# Refining a minibinder against an Actinomycetes endonuclease

Target endonuclease: MSRNRKSAKAAGARMEQAVADYLAWALNDHRVERRHLSGTKDRGDITGILLDGERVVIEVKDTARADISGHLTEARTEAGNDDAVFWAVVQKRHGIGLHSTQAIGQQLVVMTLEQYATILNHGVPLGEEMES

Starting binder: GLEELIRRMEETAQALKDLVERAAPGFEAEVEVYVDPSKPAIFKVNPAEVELPLTDENRKRLVKLFRAAMRISNRAKAEGYPLIGILRIRPRPQ

This is the structural model for those sequences.
Amino acid sequence: MSRNRKSAKAAGARMEQAVADYLAWALNDHRVERRHLSGTKDRGDITGILLDGERVVIEVKDTARADISGHLTEARTEAGNDDAVFWAVVQKRHGIGLHSTQAIGQQLVVMTLEQYATILNHGVPLGEEMES
Amino acid sequence: GLEELIRRMEETAQALKDLVERAAPGFEAEVEVYVDPSKPAIFKVNPAEVELPLTDENRKRLVKLFRAAMRISNRAKAEGYPLIGILRIRPRPQ
Repeated sequence: MSRNRKSAKAAGARMEQAVADYLAWALNDHRVERRHLSGTKDRGDITGILLDGERVVIEVKDTARADISGHLTEARTEAGNDDAVFWAVVQKRHGIGLHSTQAIGQQLVVMTLEQYATILNHGVPLGEEMES
Repeated sequence: GLEELIRRMEETAQALKDLVERAAPGFEAEVEVYVDPSKPAIFKVNPAEVELPLTDENRKRLVKLFRAAMRISNRAKAEGYPLIGILRIRPRPQ
């Protein structure tokens, strides 16, 4: 029992660090890092991510069971705790390791369709047409 | 607390209504803010098919207000408050 909790905690920590390192590199922003201090409420696993100046809260999951709906609900709660607009889950893919930048980049990002549409529509949830 | 979040959502939703009606005079907006223990916290816009003729400046202002409403809704969710905010936009009848 104790070993299983230690293994799960270690696996989660490795996934969080890999995601933080990947995003810091991909975004060319060394402020993106694992969240090391989290007061009394969970504010997500990664700090420093901005989309058009708004905070994005990331919940990182490395679990054998994919509870996508529960993970998304958790990420939204963490966004609320951080006064953030956006939230997403980064979910480990079965069979895809964390041994290279390319492998880390193949992990999943999960968000609601409404949130994805809002991002595509430059932050406007009304489905406003992009100007060209 | 809940009373503060209600006030903040009401102020934000009213600002959204005012901006829509000022920036798009052919349109009107209605605001509802209430608590419903049977529902999760949510902010939504109905109907979603409305096209608004906005300048770039007004579009940016609208985006900031939508983001404020989203932050308030996420906070209400995190605190366990069933706060409902609805903005309805429609063409004026004429």

All structures and binding outcomes described here come from computational prediction rather than measurement.

## Helix 3 and its neighbours

Round 1 changes the binder from T to V at position 12 and R to K at position 75. Predicted binding is essentially unchanged, so the starting design remains the incumbent, the design on which each new variant is built. Position 12, in helix 1, has no stable target contact with either side chain. In helix 3, lysine preserves arginine's salt bridge to target D83 and hydrogen bond to the G80 backbone. Its packing against target N81 disappears, as does that of binder V63 against target V124, at no evident cost.

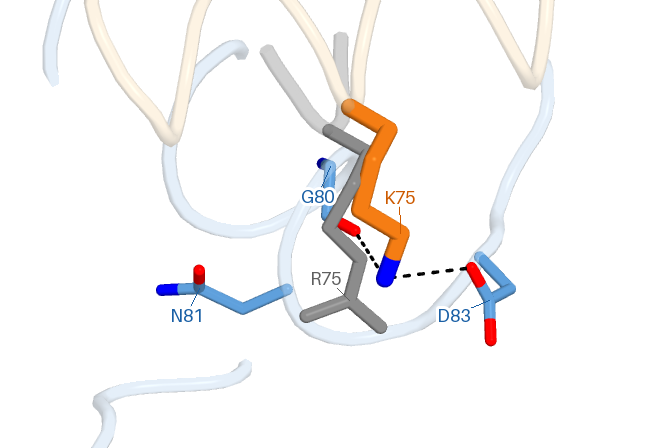
R to K at position 75 near target G80, N81 and D83, with the old side chain gray, the new one orange and target residues blue. Dashes in these pictures mark polar contacts in a single prediction; the text follows the consensus of the predictions, so the two can differ.

Round 2 tests R to K at position 75 alone, and predicted binding again holds level. This time lysine keeps only the hydrogen bond to target G80, which suggests that the D83 salt bridge is dispensable.

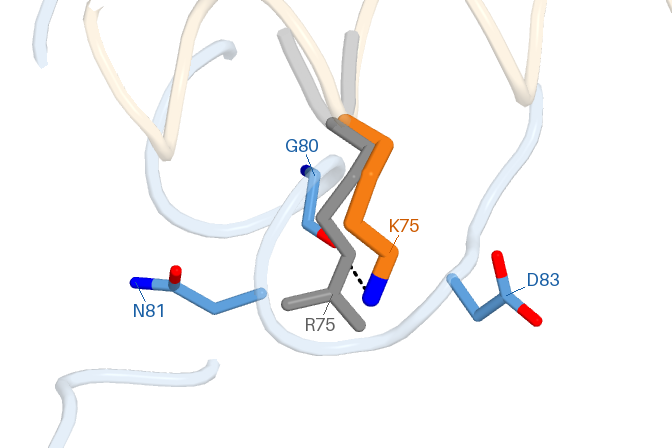
R to K at position 75, beside target G80, N81 and D83.

Round 3 combines S to R at position 73 with R to T at position 75, both in helix 3. Predicted binding is sharply reduced, and the incumbent stays. The variant has no reliable pose from which to read contacts. Serine at 73 hydrogen-bonds to target R76, so arginine might introduce crowding and charge repulsion, while threonine may be too short to reach target G80. Either mutation could be responsible.

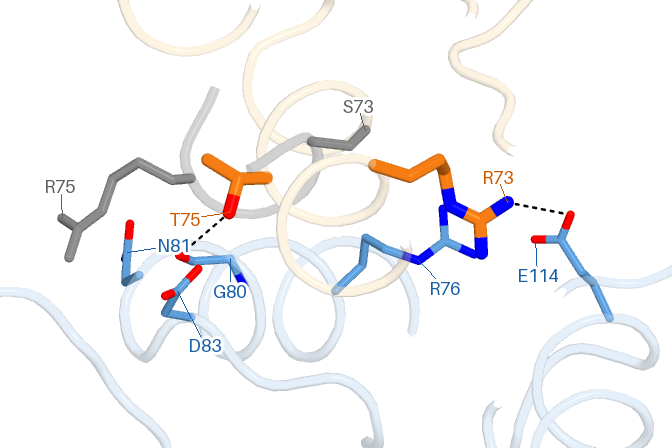
S to R at position 73 and R to T at position 75, with target R76, G80, N81, D83 and E114.

In round 4, R to H at position 67 is predicted to improve binding, and the variant becomes the incumbent. This helix 3 residue gives up a salt bridge with target D52 but still rests against the target strand residues E54 and V85. A compact ring may suit that surface better than a long, charged chain, although the contacts alone do not explain the gain.

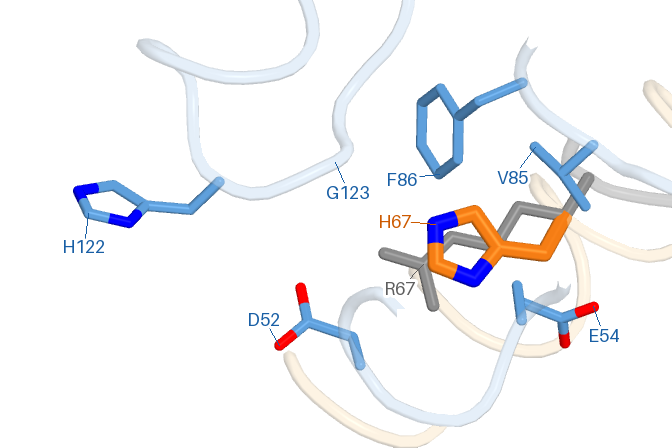
R to H at position 67, among target D52, E54, V85 and F86.

## Helix 2 and the end of helix 3

Round 5 alters helix 2, with A to R at position 48 and E to R at position 49. Predicted binding barely moves, and neither is kept. Alanine at 48 lies against target L126, whereas arginine only grazes P125 and L126. Position 49 has no lasting contact before or after, so the added positive charges find no partner.

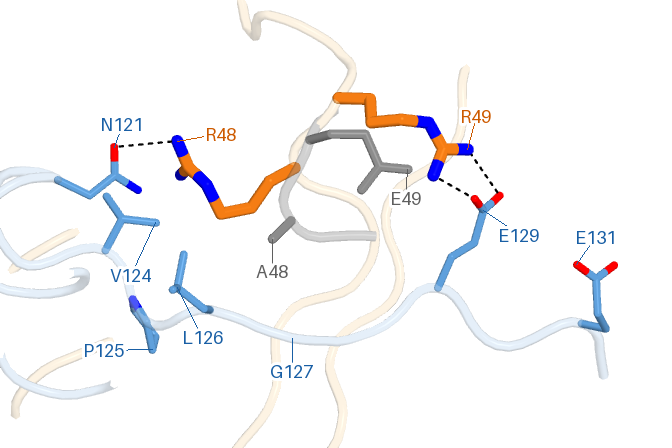
A to R at position 48 and E to R at position 49, near target V124, P125, L126 and G127.

Round 6 pairs V to H at position 50 with K to F at position 77. Predicted binding is improved, and both mutations are carried forward. Position 50, in helix 2, makes no consistent contact in either form. In helix 3, phenylalanine loses lysine's hydrogen bond to target T77 but packs against T73 as well as R76, and binder E79 gains a salt bridge to target K41. A neutral ring plausibly suits this target helix better than a positive charge beside R76, but the round does not separate the two mutations.

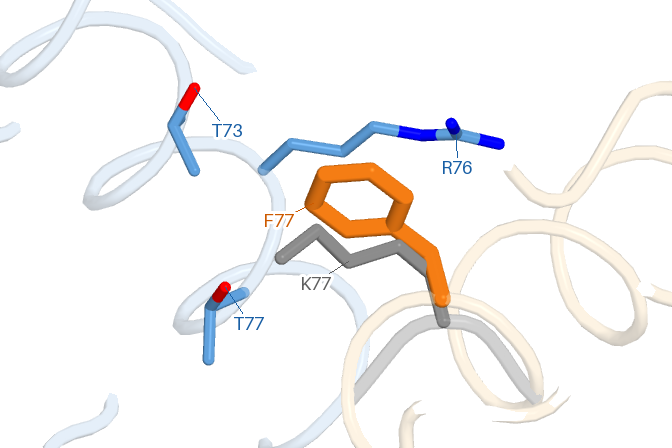
K to F at position 77, with target T73, R76 and T77.

Round 7 tries R to Y at position 75, which leaves predicted binding about the same and is not retained. In the incumbent, arginine bonds to the backbone of target G80 and N81 and pairs with D83, but also sits near the like charge of target K41. Tyrosine merely brushes G80. Relief of that repulsion may offset the losses, as may new contacts from binder K44 to target E114, G127 and E128.

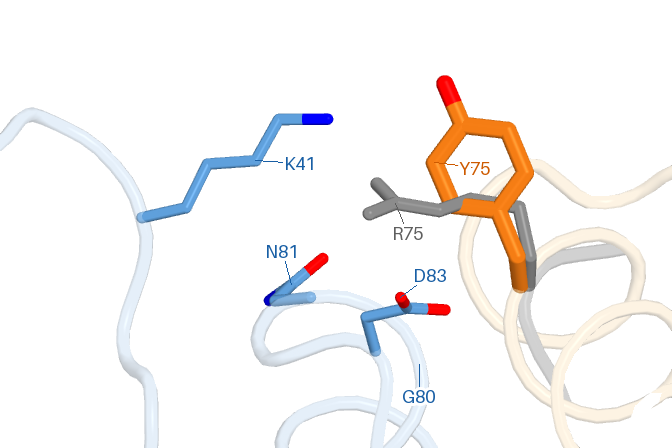
R to Y at position 75, near target K41, G80, N81 and D83.

Round 8 introduces A to L at position 13 and T to S at position 55. Predicted binding is effectively unchanged, and the incumbent stands. These sites, in helix 1 and a binder loop, have no persistent contact with the target in either design.

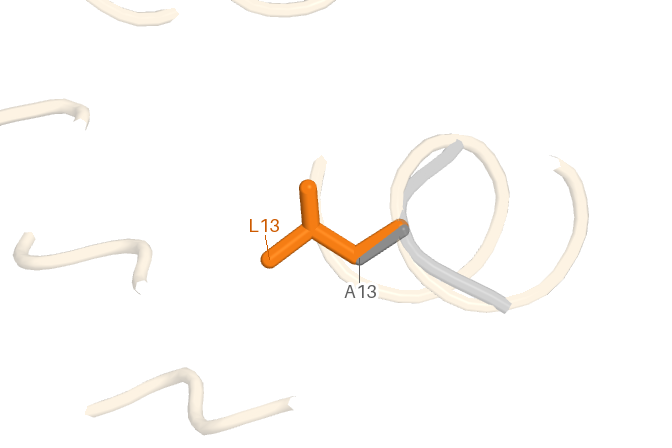
A to L at position 13, with no target residue close enough to draw.

## Around the target's C-terminal loop

With E to V at position 49 in round 9, predicted binding is improved, giving a new incumbent. Glutamate at this helix 2 site has no steady partner, whereas valine packs against target V124. Nearby, binder V45 gains packing and a backbone hydrogen bond with target P125, and binder K44 meets target G127. Since neither glutamate nor the arginine of round 5 engages the target, a small hydrophobic side chain seems the better match for this nonpolar stretch of loop.

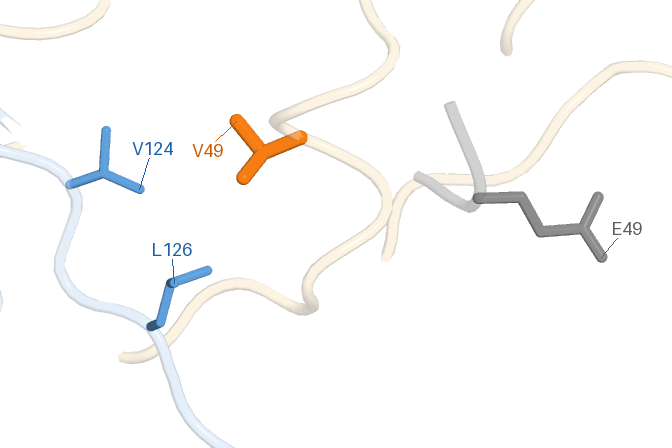
E to V at position 49 near target V124 and L126, with the old binder laid onto the new pose.

Round 10 makes R to H at position 88, in strand 3, with no appreciable change in predicted binding. Arginine skims target E129 and M130, while histidine settles against M130. The closer contact brings no clear benefit, and the incumbent keeps arginine.

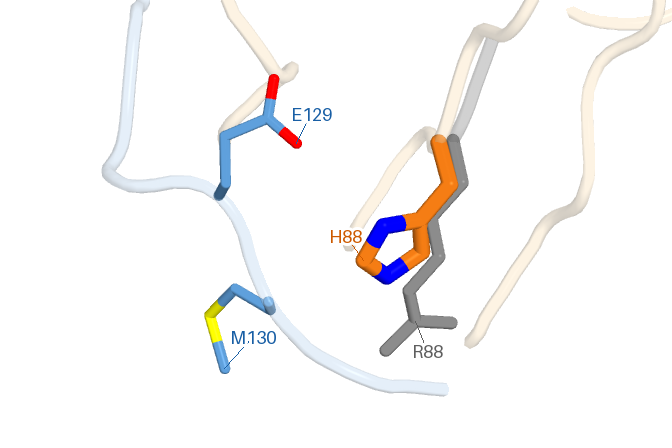
R to H at position 88, beside target E129 and M130.

Round 11 returns to R to K at position 75, and predicted binding is again about the same, so arginine stays. Lysine retains the hydrogen bond to target G80 and the salt bridge to D83. It loses the contacts with N81 but also avoids the close approach to target K41, and these effects may cancel.

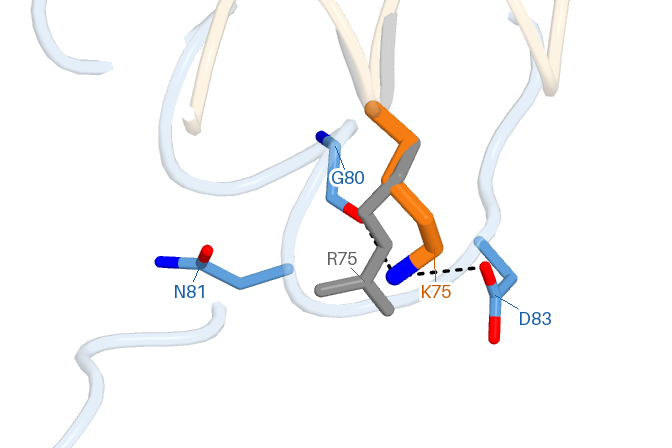
R to K at position 75, shown with target G80, N81 and D83.

In round 12, V to S at position 45 and N to K at position 46 are together predicted to impair binding, and both are discarded. Binder V45, in strand 2, pairs its backbone with target P125 and G127 and packs against P125 and L126. Serine instead pairs with the backbone of target E128, and lysine in the adjoining loop replaces asparagine's glancing contacts with a salt bridge to E128. The pose shifts: binder P47 and A48 gain contacts, but F43, K44 and V49 lose theirs with target P125, G127 and V124, respectively. The new interactions apparently cannot make up for the original alignment.

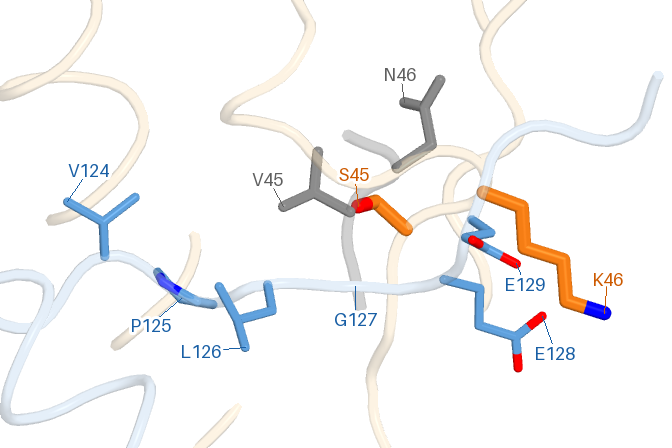
V to S at position 45 and N to K at position 46, along target V124 through E129.

Round 13 combines K to Y at position 44 with H to K at position 67. Predicted binding is reduced, leaving the incumbent in place. In strand 2, tyrosine keeps contact with target G127 but exchanges M130 for E128. Lysine at 67 touches target E54 and V85 just as histidine does. The result fits the earlier suggestion that a long, positive side chain is less suitable at 67, though the tyrosine could equally be the cause.

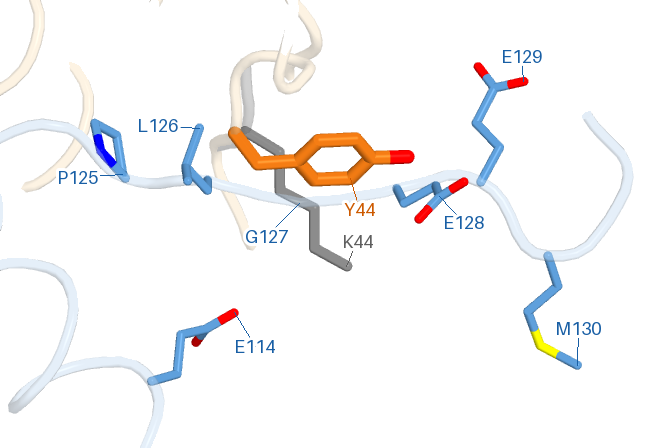
K to Y at position 44, with target E114 and P125 through M130.

Round 14 tests V to Y at position 45, which is predicted to impair binding and is dropped. Tyrosine still reaches target P125, but the backbone pairing moves to E128, as it does with serine. Binder F43, K44 and V49 lose the same contacts as in round 12, while P47 and H50 gain others. Similar rearrangements with a small and a large replacement suggest that valine's branched, nonpolar shape helps hold the target loop in register.

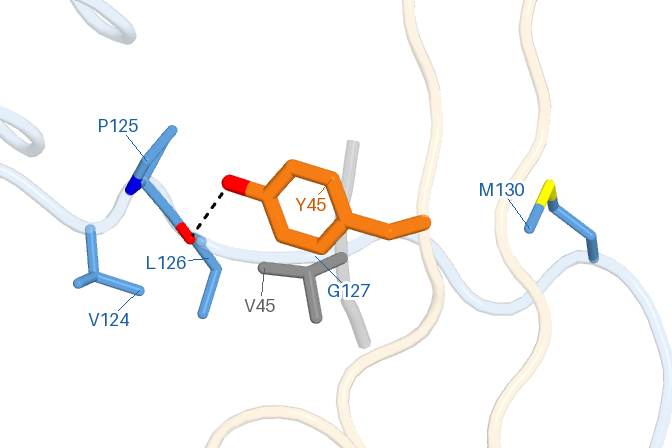
V to Y at position 45, near target V124 through G127 and M130.

Round 15 brings H to L at position 50 and F to L at position 66. Predicted binding is reduced, and neither mutation is adopted. Leucine at 50 extends histidine's contact with target L126 to N121 and V124. In helix 3, however, phenylalanine at 66 spans target V124 and P125, whereas leucine reaches only P125. Binder V45 also loses touch with target L126. The smaller side chain at 66 may support the loop less well, but its effect is not isolated.

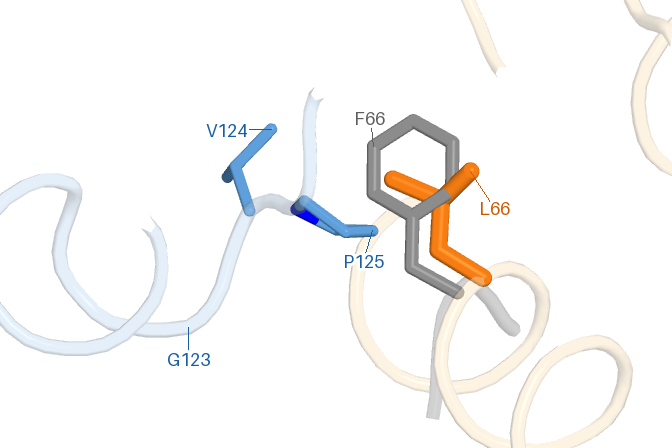
F to L at position 66, beside target G123, V124 and P125.

Round 16 couples P to G at position 47 with F to L at position 66. The pair is predicted to impair binding, so the incumbent remains. Position 47, in helix 2, touches the target only lightly with either residue, though glycine may loosen the backbone. Leucine at 66 now reaches both target V124 and P125, yet binder V45, V49 and N74 lose packing against target L126, V124 and W87, respectively. Both variants lacking the aromatic ring fare worse, which implicates its loss without proving it responsible.

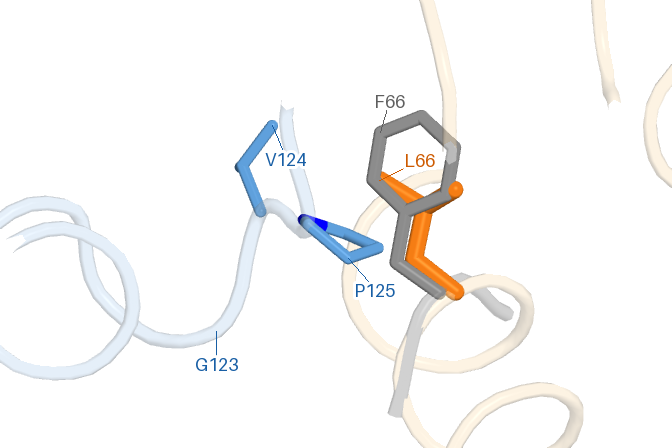
F to L at position 66, shown with target G123, V124 and P125.

## The interface as a whole

The best design is the incumbent from round 9, whose predicted binding is greatly improved over the start. It carries E to V at position 49, V to H at position 50, R to H at position 67 and K to F at position 77.

Final binder: GLEELIRRMEETAQALKDLVERAAPGFEAEVEVYVDPSKPAIFKVNPAVHELPLTDENRKRLVKLFHAAMRISNRAFAEGYPLIGILRIRPRPQ

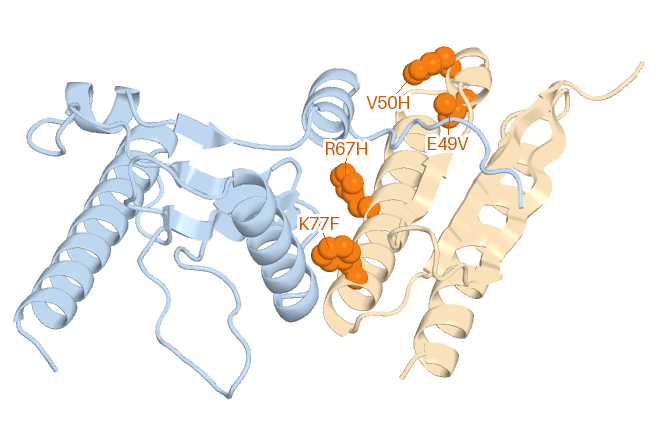
The final complex, with the target pale blue, the binder pale orange and side chains that differ from the start as orange spheres.

The predictions favor a binder that meets the target loop from V124 to G127 with nonpolar packing and backbone hydrogen bonds. That means valine at binder position 45, a small hydrophobic residue at 49 and probably an aromatic ring at 66, supported by F43, K44 and H50.

Along helix 3, they favor histidine at 67 against target E54 and V85 and, less certainly, phenylalanine at 77 against target T73 and R76. Binder M70 adds nonpolar packing, R71 a salt bridge to target E54, and N74 hydrogen bonds to target R76, A84 and V85, although these binder positions are never varied. Position 75 accepts arginine, lysine or tyrosine.

The models argue against charged residues at 49, tyrosine at 45 and other changes that pull the target loop out of register. On the weaker evidence of paired mutations, they also discourage leucine at 66, lysine at 67 with tyrosine at 44 and, above all, arginine at 73 with threonine at 75.